# Reading mutations in a minibinder against a Mesorhizobium response regulator

Target, a response regulator from an unclassified Mesorhizobium, possibly a single domain: MIEDDLFIAMDVEYMVGECGCVPVGPVSNVEAGLSAVRQNDLDGAVLDVNLGDERVWPVADLLHEQGVPFILATGYSRVEVPERFKECQVLHKPLTEADLFAALDALGLARR

Starting design, an 88-residue minibinder: SNFPFYLHAGNAIFFQRGGTSPRRPYMRRFRRLLVRYRVTAEEARERFRRLSKARQKEILDAVERFDREVSAANFNRFADLVEAFLKN

Folding the sequences together gives this model.
Amino acid sequence: MIEDDLFIAMDVEYMVGECGCVPVGPVSNVEAGLSAVRQNDLDGAVLDVNLGDERVWPVADLLHEQGVPFILATGYSRVEVPERFKECQVLHKPLTEADLFAALDALGLARR
Amino acid sequence: SNFPFYLHAGNAIFFQRGGTSPRRPYMRRFRRLLVRYRVTAEEARERFRRLSKARQKEILDAVERFDREVSAANFNRFADLVEAFLKN
């Protein structure tokens, strides 16, 4: 599941780069991702939510705790988004550059 | 997972404002590859899922090498493997 998400990740990385941001990572597992969030001054994140994959929510909790804004990307209905993240900005895949830019802009992260 | 995450934990990309990335020209090349074959990243993922396990591993190894050492040669290997299945 995660290894086949490389295409989505690269395209999101492309879009984030076109908005004037730089990726932090790569990481190879959830623990390394949590460490990256703890060890860096992050300005934002895009979290790709897959059906039945619970690994993203501990990362989302840590980002929220640290006040780092994030966007949820999903190909599914919102039935799987925990109630505590119900008000998070959600983008439906396939992501467009326009939608991602608008979401980043709404969070104050897009370069003008 | 038996495979490393790329640029994210739990399907995430973390980022900072400003700066430059040595990966940026290759991410632009990746986007151009998708455009050339008129596929979205999601469609490319779906085609990848239908490949044999051996072919999937070959592509994952190529991207892991590129992630470890950002270079034209390592990106070209990955891109050639992806292009081979996008042609169908």

The site has two parts. The binder's strand, from Asn11 to Arg17, pairs with target backbone around Val22 to Val24 and Asp43 to Asp48, with binder Phe14 and Phe15 lying among hydrophobic side chains. The binder's helices cover a target helix that presents Phe7, Met10 and Tyr14 amid acidic residues.

All structures here are models, and all outcomes are predictions from them, not measurements. Each round mutates the working design, the best binder so far, and is compared with it. Residues belong to the binder unless assigned to the target.

## Round 1: Pro4 to Ser, Leu7 to Phe, Leu60 to Met

What follows from two loop mutations and one in a helix?

Predicted binding is essentially unchanged. Ser4, like the proline, finds no lasting partner, and Phe7 only grazes target Asp5. Met60 keeps the contact with target Glu3 and adds target Leu6, to no evident benefit. The starting design remains the working design.

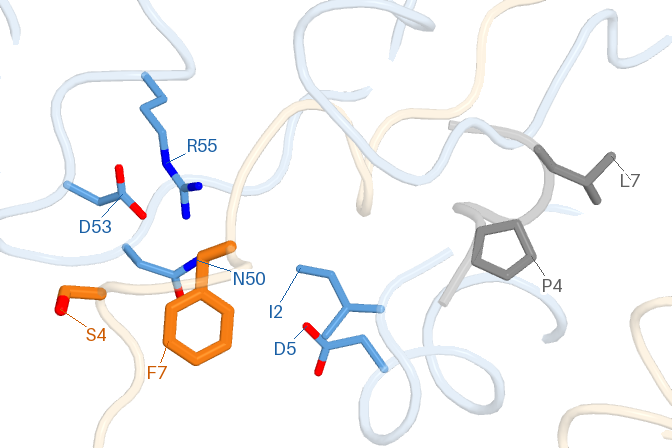
Leu7 to Phe and Pro4 to Ser near target Ile2, Asp5 and Asn50, with the old binder overlaid on the new pose, old side chains gray, new ones orange and target residues blue. In every panel, a dashed line is a polar contact in that particular model; the text follows the consensus of the predictions, so the two can differ.

## Round 2: Asn11 to Asp, Phe14 to Ile

How does the strand respond to an acid and a smaller hydrophobe?

The variant ranks about level and is not kept. Both positions retain their backbone hydrogen bonds, to target Asp48 and Val24 respectively. Ile14 packs on target Val27 and Leu42, a smaller patch than the ring covered, while Pro4 and Phe5 gain contacts that may compensate.

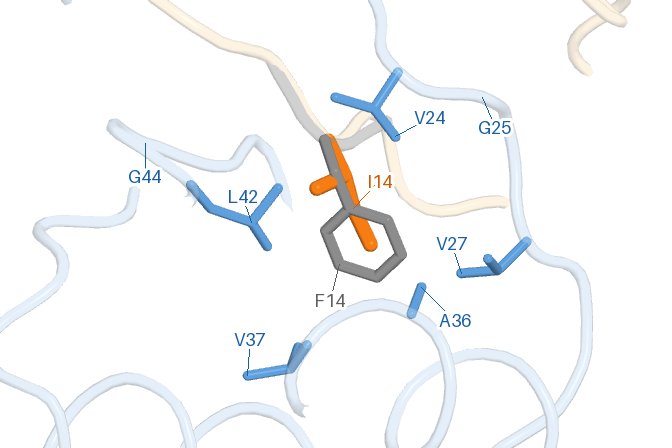
Phe14 to Ile among target Val24, Val27, Val37 and Leu42.

## Round 3: Phe14 to Pro, Phe30 to Gln, Phe78 to Met

What happens when three phenylalanines are exchanged together?

Predicted binding is greatly reduced, with no reliable pose. Proline lacks the amide hydrogen used in strand pairing, which could disrupt the bond to target Val24. Phe30 and Phe78 both lay against target Met10, so the blame cannot be assigned.

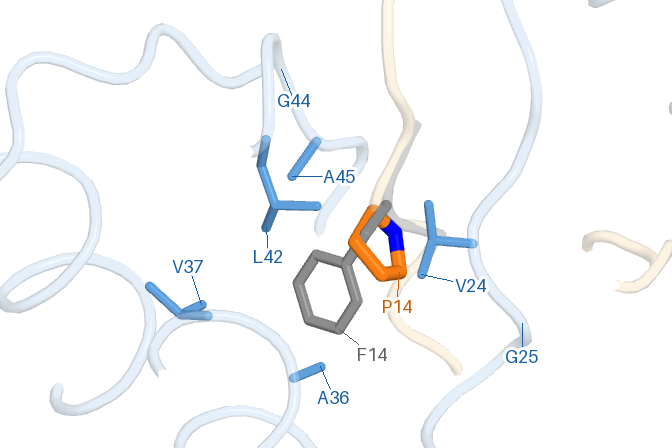
Phe14 to Pro beside target Val24, Val37, Leu42 and Ala45.

## Round 4: His8 to Ile, Gln16 to Asn, Glu42 to Met

What comes of two hydrophobic replacements and a shorter amide?

The ranking hardly moves. Asn16 preserves the backbone bond to target Val22 and hydrogen-bonds to the backbone of target Asp43 instead of Asp41, seemingly an even trade. Ile8 reaches target Ser28 and Asn29, and Met42 has no stable contact.

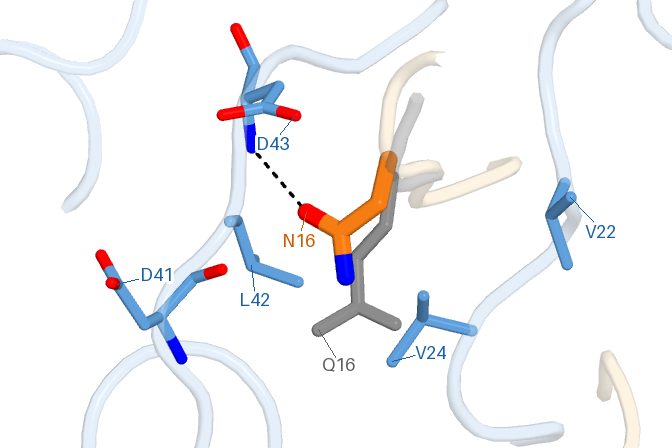
Gln16 to Asn near target Val22, Asp41 and Asp43.

## Round 5: Ala12 to Gly, Ala41 to Ser, Phe85 to Val

How do mutations spread across the strand and two helices fare?

Predicted binding stays about the same. Gly12 merely brushes the target, as alanine did, and Ser41 still lies against target Phe7, Ile8 and Asp11. Val85 loses contact with target Phe7, suggesting that the ring at 85 is dispensable.

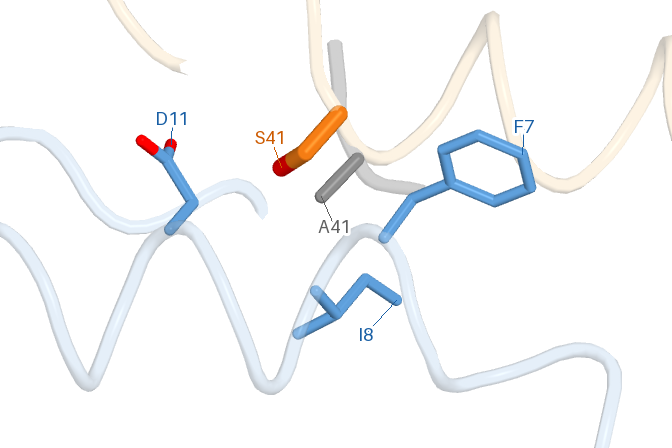
Ala41 to Ser beside target Phe7, Ile8 and Asp11.

## Round 6: Phe5 to Tyr, Phe30 to Val, Phe78 to Lys

Where do a hydroxyl, a branched side chain and a positive charge lead?

This is a far poorer predicted binder, and the model cannot place it with confidence. Phe5 scarcely touched the target, whereas Phe30 and Phe78 together covered target Leu6, Phe7 and Met10. Shrinking one and charging the other plausibly spoils that hydrophobic packing.

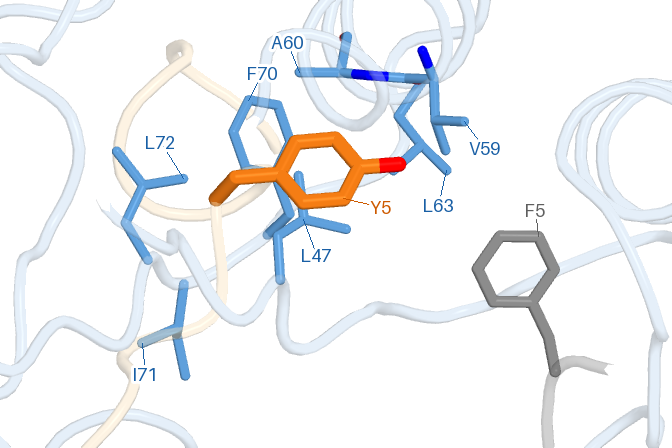
Phe5 to Tyr, overlaid on the earlier pose, with target Leu47, Val59 and Leu63.

## Round 7: Leu7 to Met, Met27 to Glu, Glu42 to Ala

What is the effect of a new acid in one helix, one fewer in another, and a loop methionine?

Predicted binding is effectively unchanged. Glu27 loses methionine's packing on target Met10 and sits near the like charge of target Glu13, yet still packs on target Glu13 and Tyr14. Met7 and Ala42 touch only lightly. The contacts leave this tolerance unexplained.

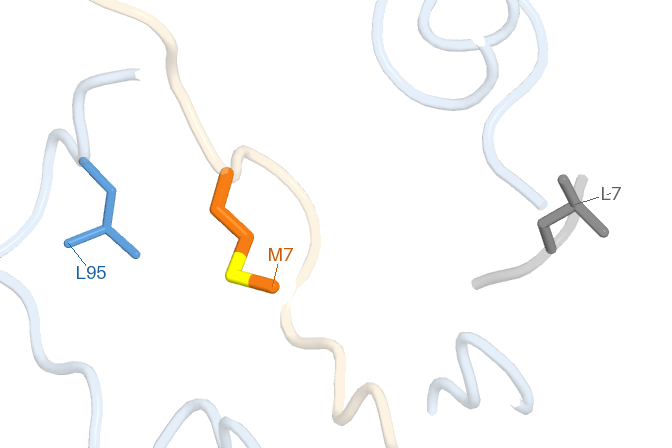
Leu7 to Met near target Leu95, with the old binder overlaid on the new pose.

## Round 8: Phe14 to Tyr, Ala41 to Tyr

How does a pair of tyrosines compare?

The variant ranks alongside the working design, which stays. Tyr14 keeps the backbone bond and much of the packing, including target Val37, Leu42 and Val59. Tyr41 trades target Phe7 and Ile8 for Met10. The pose shifts, perhaps to accommodate the bulk.

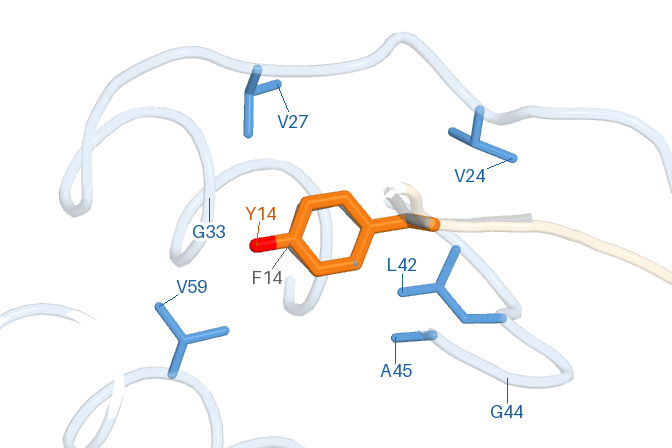
Phe14 to Tyr among target Val27, Leu42, Ala45 and Val59.

## Round 9: Thr20 to Val, Arg23 to Tyr, Phe30 to Arg

What results from reworking the first helix and the loop before it?

The design ranks far lower and has no dependable pose. Tyr23 cannot repeat the salt bridge to target Glu13, and Arg30 puts a charge where a ring met target Phe7 and Met10. Every Phe30 replacement so far accompanies a lost pose, although none is tested alone.

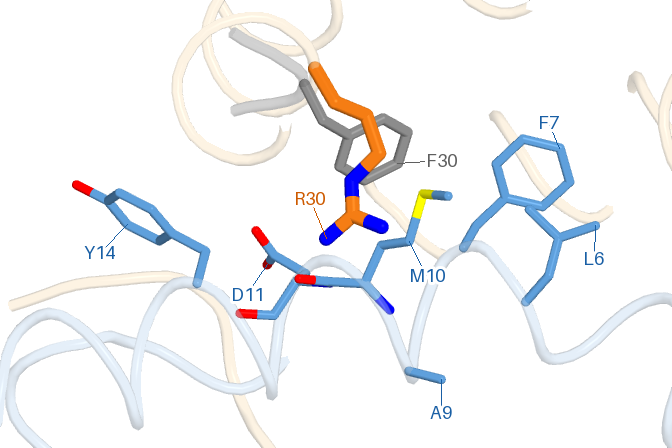
Phe30 to Arg, overlaid on the earlier pose, near target Phe7, Met10 and Asp11.

## Round 10: Gly10 to Leu, Arg28 to His, Thr40 to Leu

What do two loop leucines and a helix histidine do?

Predicted binding is sharply reduced, and no convincing pose emerges. Gly10 lay at the strand's entrance, just touching target Asp48, where leucine may not fit. His28 would probably forfeit the salt bridge to target Glu18. Thr40 had no regular contact, and the cause remains uncertain.

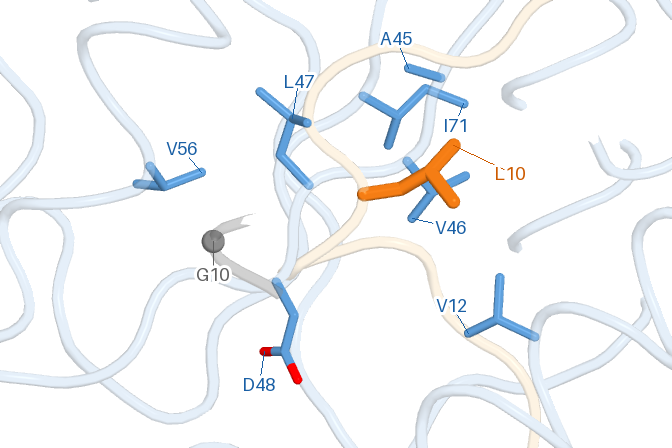
Gly10 to Leu, overlaid on the earlier pose, near target Val46, Leu47 and Asp48.

## Round 11: Phe3 to Val, Phe78 to Ile

What if two rings become branched hydrophobes?

Predicted binding holds about steady. Position 3 has no consistent partner either way, and Ile78 lets go of target Leu6 and Met10. Phe78's packing thus appears optional, which turns suspicion toward Phe30 in rounds 3 and 6 without clearing the other mutations.

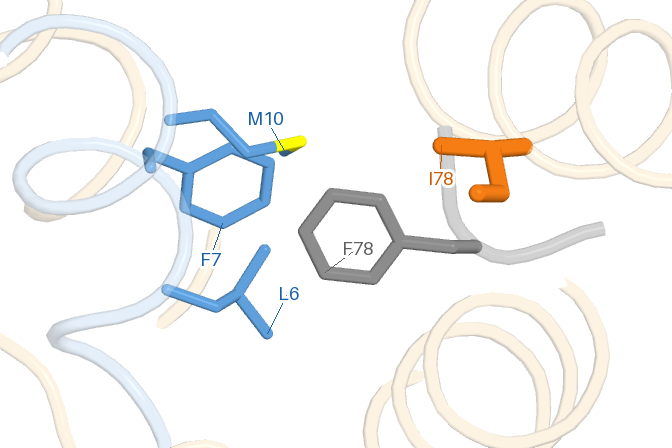
Phe78 to Ile near target Leu6, Phe7 and Met10.

## Round 12: Ser1 to Gln, Gly18 to Lys, Arg29 to Ala

How do mutations at the terminus, the strand's exit and the first helix combine?

They give a much poorer predicted binder, without a trustworthy pose. Of the three original residues, only Gly18 had a steady contact, a backbone bond to target Gly20. Glycine can adopt turn geometries that lysine resists, a possible but unproven explanation.

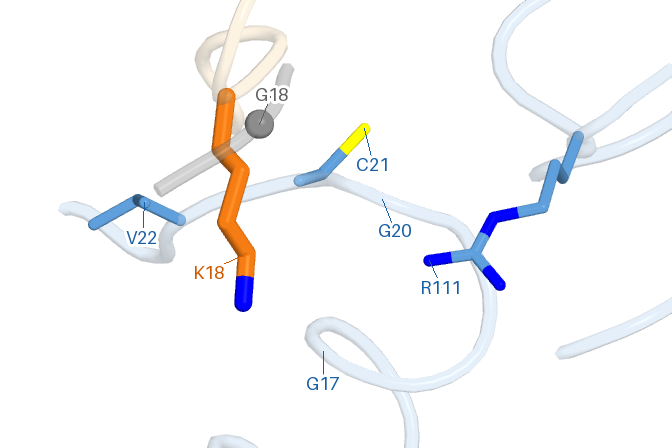
Gly18 to Lys near target Gly17, Gly20 and Cys21.

## Round 13: Ala9 to Gly, Arg24 to Gln

What follows from dropping a methyl group and a positive charge?

Predicted binding is improved, and this becomes the working design. Ala9 only skimmed the target, but the backbone of Gly9 hydrogen-bonds to target Asp48. Gln24 still packs on target Gly17 and exchanges a bond to the backbone of target Cys21 for bonds to target Glu18 and the backbone of target Tyr14. Loop flexibility, the amide's fit or both may be responsible.

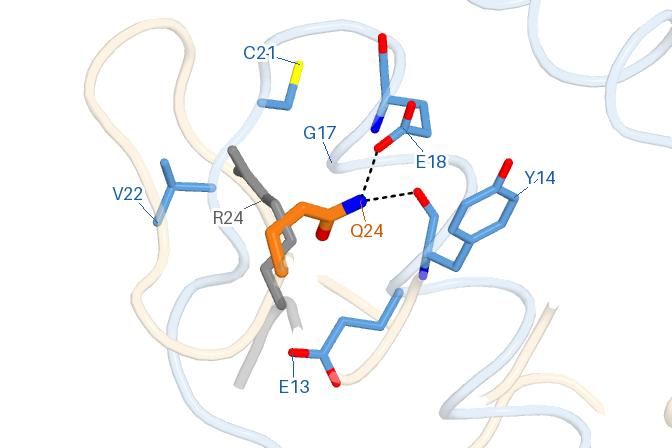
Arg24 to Gln among target Tyr14, Gly17, Glu18 and Cys21.

## Round 14: Pro4 to Tyr, Arg28 to Asn, Ala41 to Asp

How does an aromatic loop residue fare alongside two polar helix mutations?

The variant ranks lower and is dropped. Tyr4 gains packing on target Ala9, but Asn28 loses the salt bridge to target Glu18, and Asp41 sits close to target Asp11. Since serine and tyrosine were tolerated at 41, charge repulsion is a reasonable suspect.

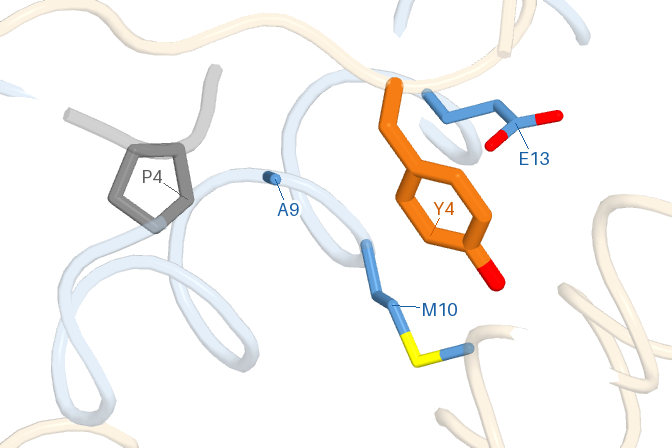
Pro4 to Tyr near target Ala9, Met10 and Glu13, with the old binder overlaid on the new pose.

## Round 15: Ser1 to Glu, Phe5 to Ala, His8 to Gln

What do three mutations in the N-terminal loop bring?

The result is a far better predicted binder and the new working design. Glu1 packs on target Thr96, where serine had no partner. Position 5 moves from target Pro26 and Val27 to Ile8, while position 8 leaves target Ile8 and Asp48 to brush Lys93 and Pro94. Elsewhere, Asn11 gains target Pro26, and Phe15 swaps target Cys21 for Leu107. The loop seems to settle differently, and no single mutation can take the credit.

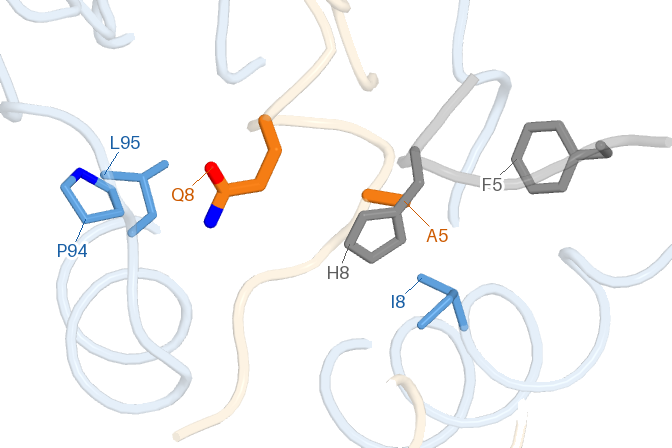
Phe5 to Ala and His8 to Gln near target Ile8, Pro94 and Leu95, with the old binder overlaid on the new pose.

## Round 16: Asn11 to Lys, Arg28 to Ala, Glu42 to Phe

What happens when charges change at three positions?

Predicted binding shows little change, so the working design stands. Lys11 keeps asparagine's contacts with target Pro26 and Asp48, and Phe42 only grazes target Ile8. Ala28 gives up the salt bridge to target Glu18, making that bridge a less likely explanation for rounds 10 and 14.

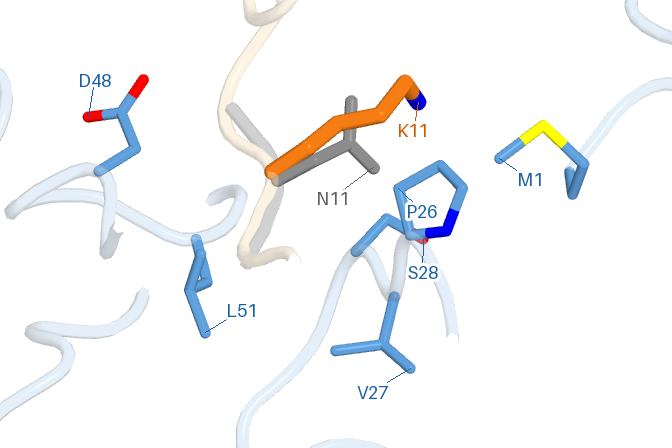
Asn11 to Lys near target Pro26 and Asp48.

## Round 17: Ala12 to Phe, Arg23 to Phe, Arg31 to Gln

How do two new rings and an amide compare?

This variant ranks much lower. Phe12 extends its packing beyond target Leu47 to neighbours including Val56 and Val59. However, Phe23 loses the salt bridge to target Glu13, and Gln31 loses those to target Asp11 and Glu97. The lost charge pairing may outweigh the packing, or the ring may crowd the strand.

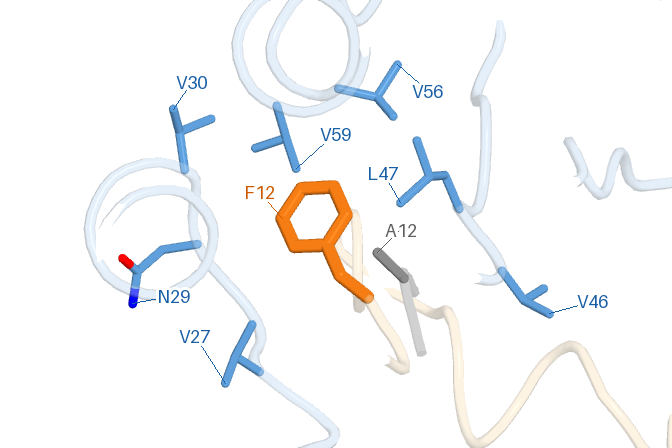
Ala12 to Phe among target Val27, Leu47, Val56 and Val59.

## Round 18: Phe15 to Gln, Met27 to Asn

What comes of turning two hydrophobes into amides?

Predicted binding is heavily reduced. Gln15 keeps its backbone bonds but loses packing on target Val46, Leu104, Leu107 and Leu109, and the bond from Gly18 to target Gly20 disappears. Asn27 leaves target Met10 and hydrogen-bonds to target Glu13. Because glutamate was tolerated at 27, the vacated hydrophobic pocket at 15 is the likelier cause.

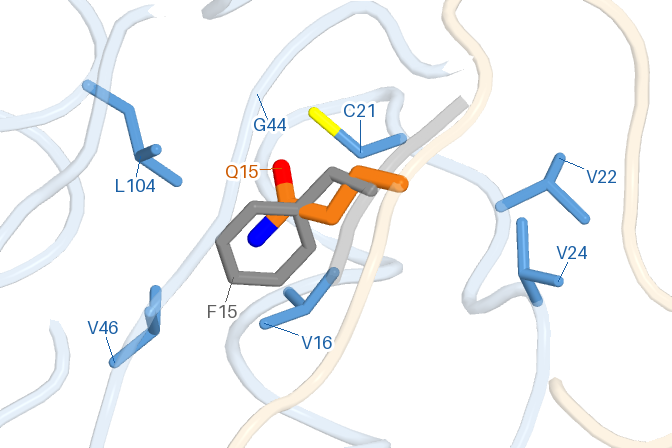
Phe15 to Gln among target Val16, Cys21, Val46 and Leu104.

## Round 19: Leu7 to Phe, Phe14 to Trp, Arg31 to Lys

What is the effect of two larger side chains and a different base?

The variant is a far poorer predicted binder. The pose shifts, and Phe7 abandons the packing that Leu7 now makes on target Val46 and Leu95. Trp14 keeps its backbone bond but loses packing on target Val24, Ala36 and Leu47. Lys31 bridges to target Asp11 but no longer to Glu97. Any of these could contribute.

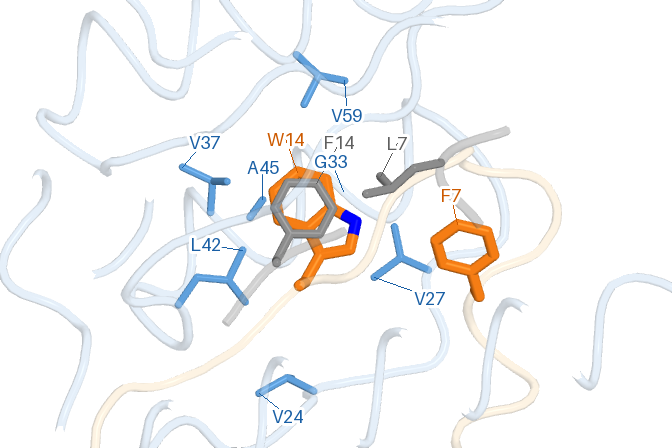
Phe14 to Trp and Leu7 to Phe, with target Val24, Val27, Val37 and Leu42.

## The resulting design

The best design comes from round 15 and ranks far above the start, with a confidently modelled interface. It carries Ser1 to Glu, Phe5 to Ala, His8 to Gln, Ala9 to Gly and Arg24 to Gln.

Its sequence: ENFPAYLQGGNAIFFQRGGTSPRQPYMRRFRRLLVRYRVTAEEARERFRRLSKARQKEILDAVERFDREVSAANFNRFADLVEAFLKN

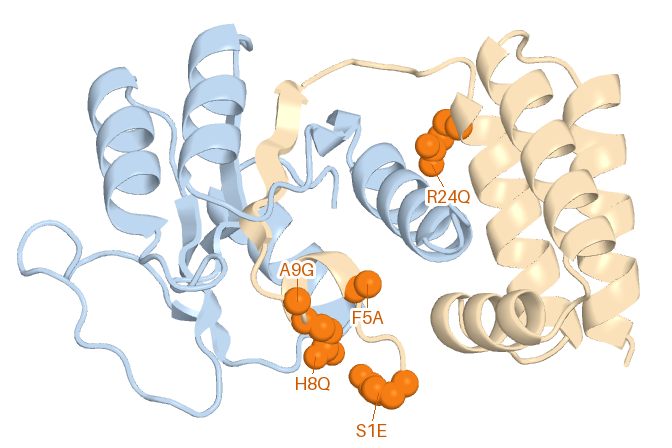
The final complex, with the target pale blue, the binder pale orange and side chains that differ from the start as orange spheres.

## What this target wants from a binder

The predictions favor a strand with intact backbone pairing, anchored by Phe14 near target Val37, Leu42 and Val59, and by Phe15 near target Val46 and Leu104. Isoleucine and tyrosine were tolerated at 14 in earlier designs, whereas proline or tryptophan there, and glutamine at 15, appear only in much poorer predicted binders.

On the helical face, they favor Phe30 against target Phe7 and Met10, with Arg23 and Arg31 meeting the surrounding acids. Gln24 together with Gly9 is favored, as is the loop combination of Glu1, Ala5 and Gln8, in which Leu7 packs on target Val46 and Leu95. Positions 11, 28, 42, 78 and 85 appear more forgiving.

The models argue against an acid at 41 beside target Asp11, and against bulky replacements for Gly10 or Gly18. Since every round combines mutations, these preferences for individual positions remain inferences.